The target is the NTF2-related export protein from Pyronemataceae.

Target sequence: MTTPAKDAKLIKTASDAARRFVESYYPALNDNRSSLDTYYYPDAAITWNGNAILGGGNFATFFATMPTSHYDVQSFDAHPVAVDAMGNCSVMLNVSGSVKYGESKEMRGFGETVILRPEEGNPTKFKISAQGFRLVSG

Starting binder: SYAGMSTEEAVRLIRELVRIAEEEGDVSAAINILIQLQKIKAAFPGDEEVAKAVEEGVKIIHKVFDDADNHPNNPRARRRR

Backbone model:
Amino acid sequence: MTTPAKDAKLIKTASDAARRFVESYYPALNDNRSSLDTYYYPDAAITWNGNAILGGGNFATFFATMPTSHYDVQSFDAHPVAVDAMGNCSVMLNVSGSVKYGESKEMRGFGETVILRPEEGNPTKFKISAQGFRLVSG
Amino acid sequence: SYAGMSTEEAVRLIRELVRIAEEEGDVSAAINILIQLQKIKAAFPGDEEVAKAVEEGVKIIHKVFDDADNHPNNPRARRRR
Repeated sequence: MTTPAKDAKLIKTASDAARRFVESYYPALNDNRSSLDTYYYPDAAITWNGNAILGGGNFATFFATMPTSHYDVQSFDAHPVAVDAMGNCSVMLNVSGSVKYGESKEMRGFGETVILRPEEGNPTKFKISAQGFRLVSG
Repeated sequence: SYAGMSTEEAVRLIRELVRIAEEEGDVSAAINILIQLQKIKAAFPGDEEVAKAVEEGVKIIHKVFDDADNHPNNPRARRRR
């Protein structure tokens, strides 16, 4: 598990998964909300601005009631976690940026941590198993 | 949990939550209350009165998001008096 070649593969896996997630998830929050549940495990543990939500279906139902949103991701980082004996891993992703809602012009800071877990039988596909989101200036 | 709550009790709770969101005028409180309204709606599947109350509440709460620029200490709020 600690060879240089295995470490490089894990770092690339985490980086690739994070980039793909960030590039599609925040646009989906803005203008493709019907797809949101596909980003989550059905039993994903979510804390959204201090509120517990269980699973992507419940998150998508809630988020459909939000006013229009415009997320602007400003930075993210990722690293592999929970490495198994077969060399598969989950990804710990930290994202920060700003968002505005509705007719307001006020940008609000946000940050979140997301755990992406690989799908059984398809280790290059990742879904959210845990998420903690916070507005910074709310 | 909402077990054992009547339709009338659920509608009253929804109205109280909406009133709190309006009174607070804060986006974070509005988000928290939207999440709570969805939990209430989910607890009363097929109940048209609960669904209608939630729908009306969401419309009212959206004004909190839209009016965020009008906070008294916001420079833009002074231009909208």

All structures and binding outcomes here were computed, not measured.

## Variant 1

D26N/N32H/F65M changed binder Asp26, which had no steady contact; Asn32, hydrogen-bonded to target Asn51; and Phe65, resting on target Met66, Pro67 and Tyr101. The modelled interface deteriorated. His32 and Met65 kept those partners, but binder Gln38 lost target Phe62 and binder Lys39 lost its bond to target Ala52, suggesting a shift along helix 2.

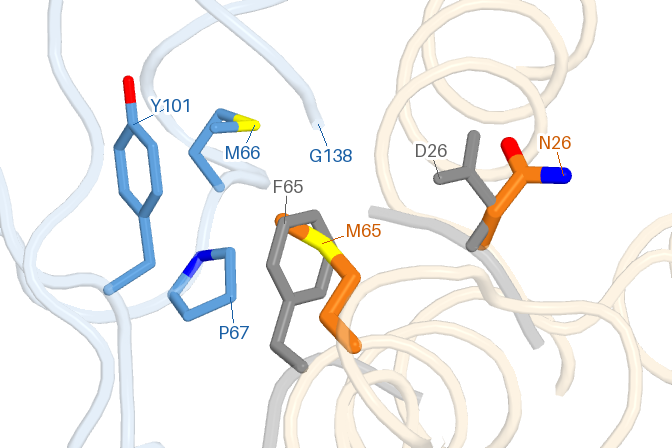
F65M and D26N with target Met66, Pro67, Tyr101 and Gly138 (old side chains gray, new orange, target blue). Each close-up shows one of several predicted models, with close polar atoms joined by dashes; some don't hold up in repeat predictions, and the text doesn't count them.

## Variant 2

S28N/I31K/L34I altered helix 2, where Ser28 hydrogen-bonded to target Asn49, Ile31 sat among target Trp48, Phe62, Met66 and Leu135, and Leu34 touched Phe62 and Met66. By the model, binding became far less likely, with no reliable placement. Burying lysine's charge in that hydrophobic patch was a plausible cause.

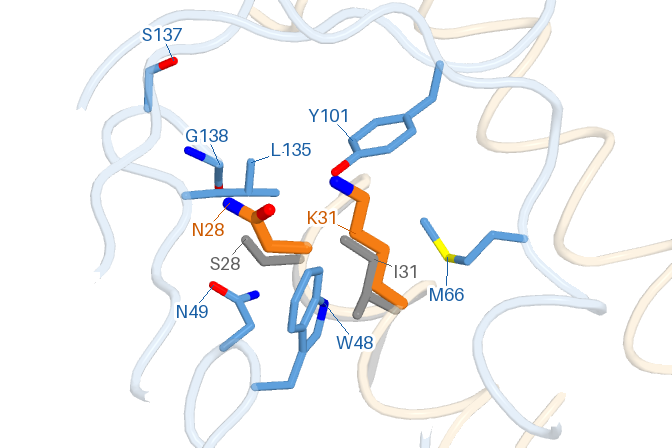
I31K and S28N, superimposed on the earlier pose, near target Trp48, Asn49, Met66 and Leu135.

## Variant 3

V27E/L34Y/F65V replaced Val27, which lay against target Tyr101 and Arg108, along with the hydrophobic contacts Leu34 and Phe65. This variant was less likely to bind, by the model. Tyr34 added hydrogen bonds around target Thr65, but Val65 lost target Met66, and Glu27, though bonded to target Ser104, approached target Glu106. Repulsion and lost bonds to target Asn49 and Asn51 may have outweighed the gains.

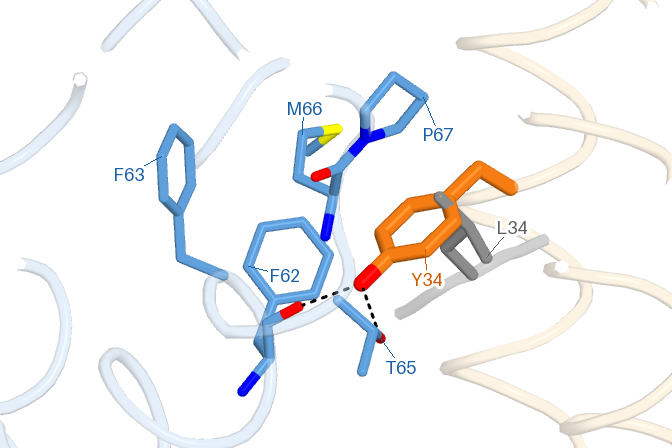
L34Y beside target Phe62, Thr65 and Met66.

## Variant 4

S28D/H62F/F65M changed Ser28, Phe65 and helix 3's His62, which bonded to the backbone of target Thr65 and touched target Pro67. The modelled interface deteriorated sharply, leaving the pose uncertain. Phenylalanine cannot make histidine's hydrogen bond, which may have contributed.

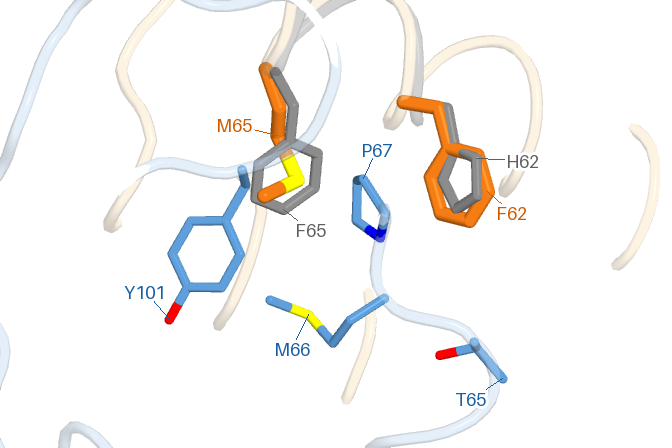
F65M and H62F with target Thr65, Met66, Pro67 and Tyr101.

## Variant 5

V27K/H62S/F65M swapped the binder residues facing target Arg108, Tyr101 and Pro67. Predicted binding became much less likely, and no dependable complex emerged. Lysine may have been repelled by Arg108, while serine was perhaps too short to replace His62.

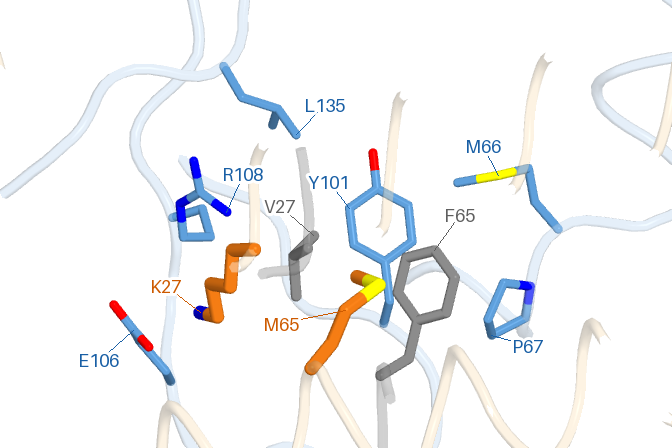
F65M and V27K near target Pro67, Tyr101 and Arg108.

## Variant 6

F65Y/D66Q/N74E changed Phe65; Asp66, which lay against target Glu103 and bonded to its backbone; and Asn74, which grazed target Glu106. The modelled interface deteriorated badly. Without a trustworthy pose, a buried tyrosine hydroxyl, a disrupted backbone bond and added charge near Glu106 all remained possible causes.

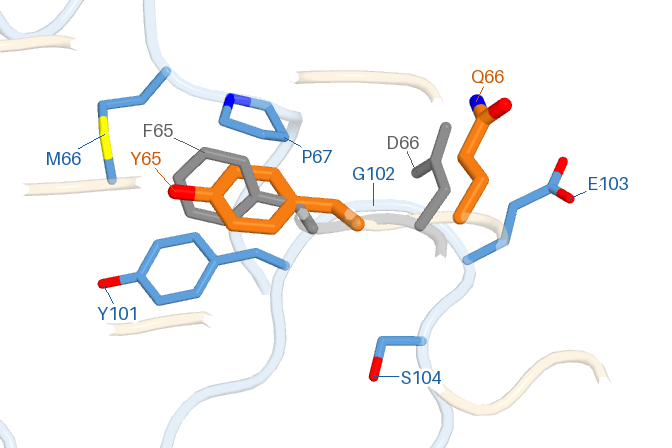
F65Y and D66Q with target Met66, Pro67, Tyr101 and Glu103.

## Variant 7

S28D/N32D/L34N put acids at the binder positions bonded to target Asn49 and Asn51, and replaced Leu34 over target Phe62 and Met66. The predicted likelihood of binding held about level. Both aspartates kept their hydrogen bonds, and Asp28 added a salt bridge to target Arg108. Asn34 traded hydrophobic packing for a bond to target Thr65, possibly cancelling that gain.

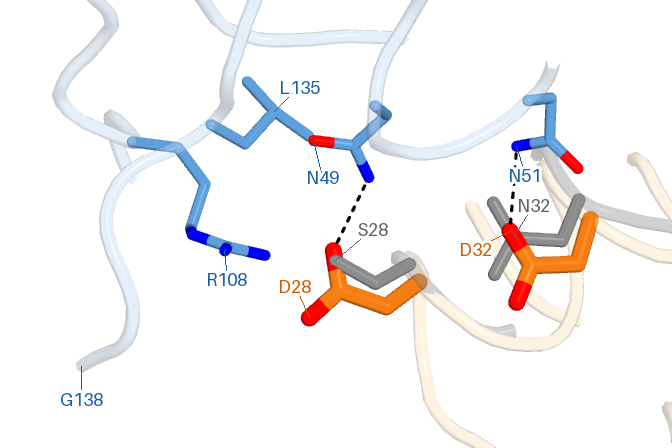
S28D and N32D with target Asn49, Asn51 and Arg108.

## Variant 8

S28D/I31H/N32G changed the same two hydrogen-bonding positions and Ile31, the hydrophobic residue between them. By the model, the variant was far less likely to bind, and its placement was unresolved. Asp28 had just been tolerated, so suspicion fell on polar histidine in the hydrophobic patch and on glycine, which destabilizes helices.

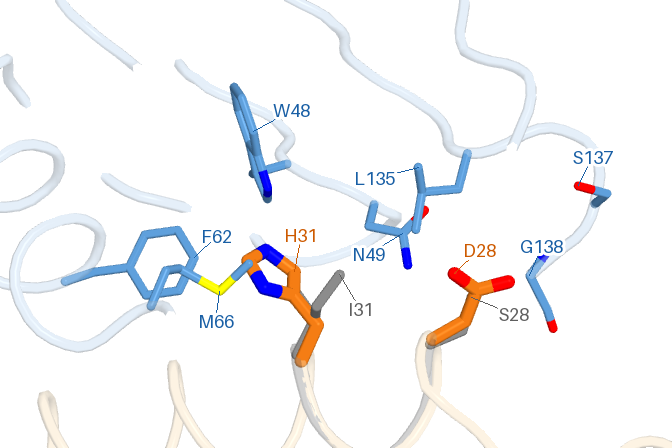
I31H and S28D, overlaid on the earlier pose, near target Trp48, Asn49, Phe62 and Met66.

## Variant 9

H62T/D66H/R76E replaced the binder residues bonded to the backbones of target Thr65 and Glu103, plus Arg76, then without a steady partner. A large deterioration of the modelled interface followed, with no convincing pose. Disturbing both bonds may have unseated helix 3.

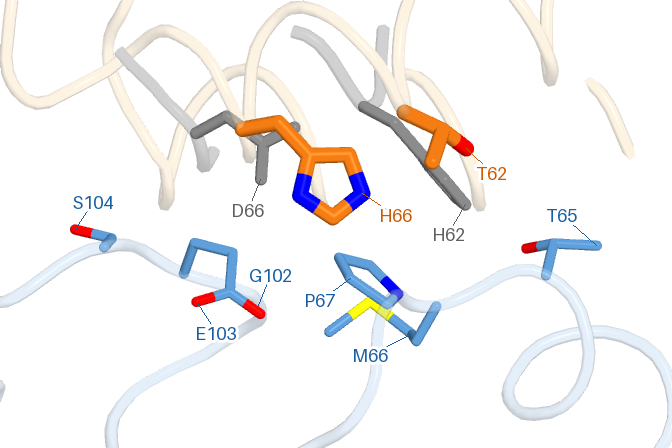
D66H and H62T with target Thr65, Pro67 and Glu103.

## Variant 10

E24R/S28D/N32D combined a swap at Glu24, a helix 1 residue without lasting target contact, with acids facing target Asn49 and Asn51. The modelled interface improved, and this became the parent sequence. Asp28 again bridged to target Arg108, both asparagine bonds persisted, and Arg24 found no partner. Compared with variant 7, keeping Leu34 probably let the salt bridge pay off, although Arg24 could have helped indirectly.

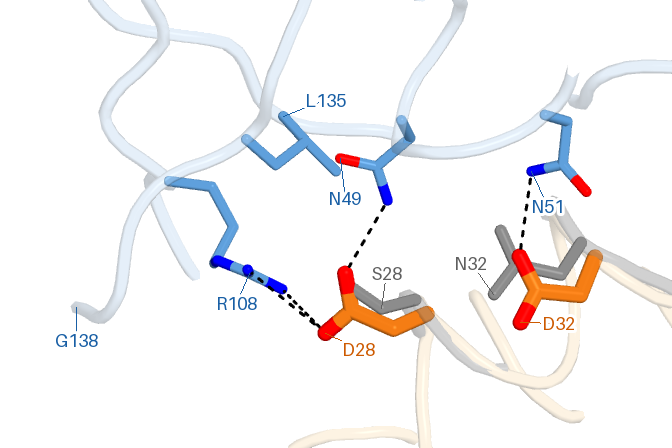
S28D and N32D beside target Asn49, Asn51 and Arg108.

## Variant 11

V27I/I33V/K52A enlarged Val27, which now only brushed target Arg108 and Leu135, and trimmed Ile33 and Lys52, neither in steady contact. The variant was more likely to bind, by the model, and became the parent sequence. Ile27 nestled against target Tyr101 and Leu135, and binder Asp69 bonded to the backbone of target Lys105. Isoleucine's extra carbon probably filled a gap, though that swap was not tested alone.

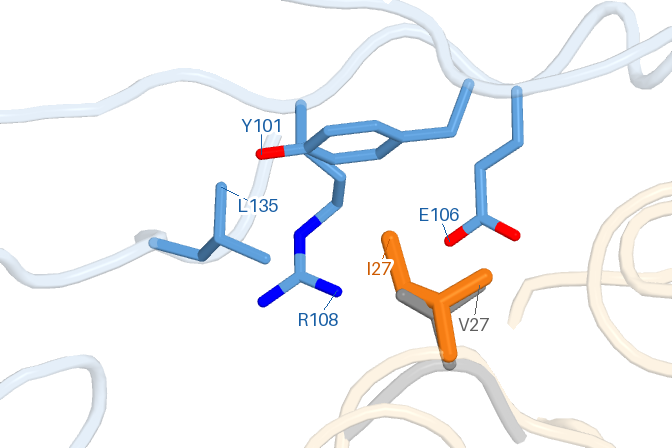
V27I with target Tyr101, Arg108 and Leu135.

## Variant 12

I31W/H62I/R76H changed Ile31, against target Trp48 and Met66; His62, at target Thr65; and Arg76, which now formed a salt bridge with target Glu106 and bonded to target Met107's backbone. The modelled interface deteriorated severely, and docking was uncertain. Tryptophan may have been too bulky, and isoleucine could not supply His62's hydrogen bond.

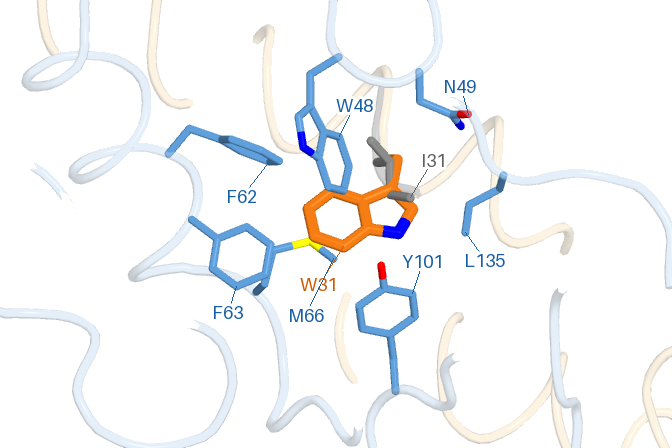
I31W, placed on the earlier pose, among target Trp48, Phe62, Met66 and Leu135.

## Variant 13

I27V/D28S/H62R restored the starting residues facing target Leu135 and Arg108, and replaced His62 at target Thr65 and Pro67. Binding became less likely, by the model. Val27 lost Leu135, while Ser28 lacked the salt bridge and scarcely reached target Asn49. Arg62 bonded to the backbones of target Ala64 and Thr65 but left Pro67. The reversions could have accounted for the decline.

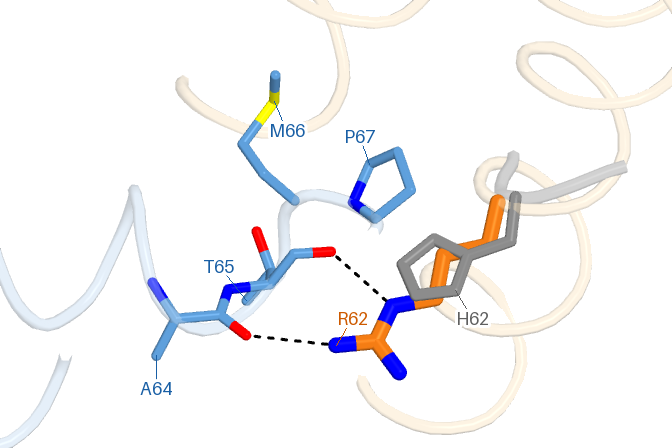
H62R beside target Ala64, Thr65 and Pro67.

## Variant 14

I27L/F65V/R76M swapped Ile27 and Phe65, both against target Tyr101, and Arg76, paired with target Glu106. The modelled interface deteriorated. Leu27 kept isoleucine's partners, Val65 lost target Met66, and Met76 touched target Glu106 and Gly138 without polar bonds. The contacts did not single out a cause.

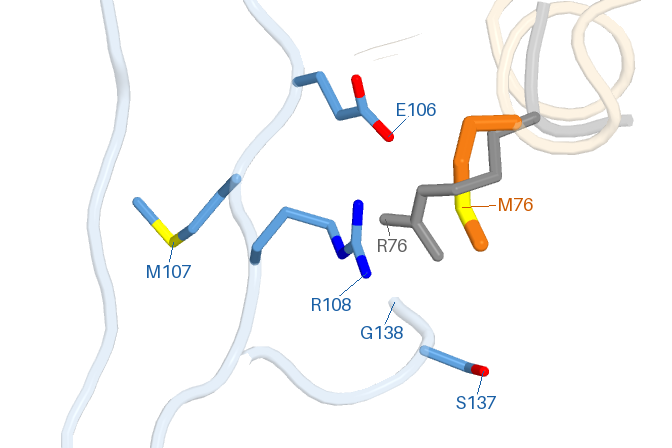
R76M with target Glu106, Met107, Arg108 and Gly138.

## Variant 15

K39N/H62R/D69R changed the binder residues bonded to the backbones of target Ala52, Thr65 and Lys105, respectively. The model made this variant less likely to bind. Asn39 kept its bond, but Arg62 only touched target Pro67, and Arg69 lay along target Glu103 and Ser104. Binder Ile27 lost target Tyr101 and Leu135, suggesting that the long arginines had displaced the binder.

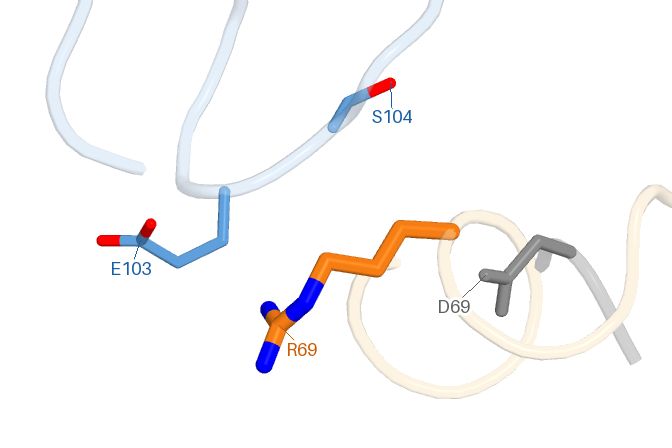
D69R near target Glu103 and Ser104, with the old binder superimposed on the new pose.

## Variant 16

I27L/D32E/L34Q altered Ile27, at target Tyr101 and Leu135; Asp32, at target Asn51; and Leu34, over target Phe62, Thr65 and Met66. The modelled interface deteriorated greatly. Glu32 kept its bond, but Leu27 moved to target Glu106 and Arg108, and Gln34 retained only Thr65, through hydrogen bonds. Binder Asp28, Ile31 and Lys39 also lost contacts, so helix 2 had probably slipped.

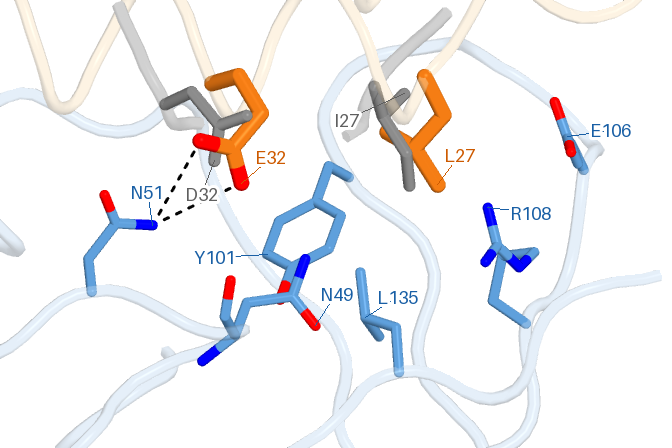
I27L and D32E with target Asn51, Tyr101, Glu106 and Arg108.

## Variant 17

F65V/A68K/R76S changed Phe65, on target Met66, Pro67 and Tyr101; Ala68, which skimmed target Ser104 and Glu106; and Arg76, paired with Glu106. The modelled interface was essentially unchanged. Val65 lost Met66 and Ser76 made no steady contact, but binder His62 picked up Met66 and Lys68 met Glu106, perhaps compensating.

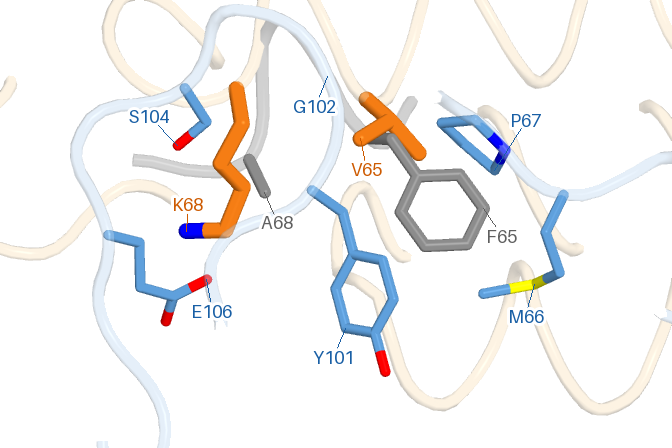
F65V and A68K with target Met66, Pro67, Tyr101 and Glu106.

## The final design

Variant 11 was the best overall, carrying E24R/V27I/S28D/N32D/I33V/K52A. By the model, it was far more likely to bind than the starting design, with a confidently predicted interface.

Final binder: SYAGMSTEEAVRLIRELVRIAEERGDIDAAIDVLIQLQKIKAAFPGDEEVAAAVEEGVKIIHKVFDDADNHPNNPRARRRR

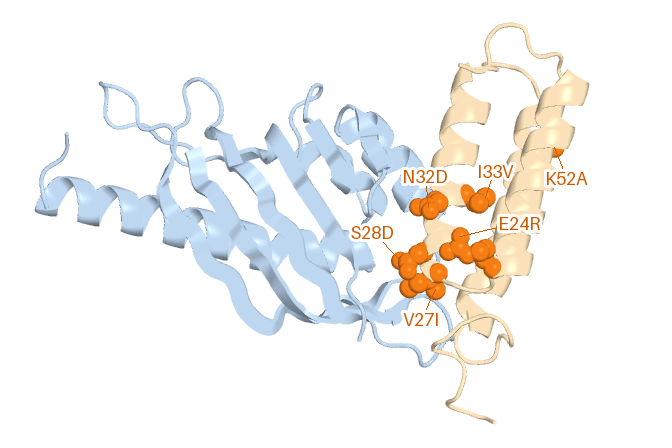
The final complex, with the target pale blue, the binder pale orange and side chains differing from the start as orange spheres.

The predictions favored an aliphatic face on binder helix 2: Ile27 against target Tyr101 and Leu135, and Ile31, Leu34 and Ile35 over the patch formed by target Trp48, Phe62 and Met66. Beside it, they favored short acids, with Asp28 engaging target Asn49 and Arg108, and Asp32 meeting target Asn51. On helix 3, they favored keeping His62 and Asp66 bonded to the target backbone, with a hydrophobic residue at 65 against target Pro67 and Tyr101. Binder Phe65 and Arg76 were replaceable in a variant that also gained Lys68.

The changes to avoid, by the model, were charged, polar or bulky residues at binder position 31, charge at 27, loss of Leu34's packing and replacement of His62. Because swaps always came in groups, each of these preferences remained an inference.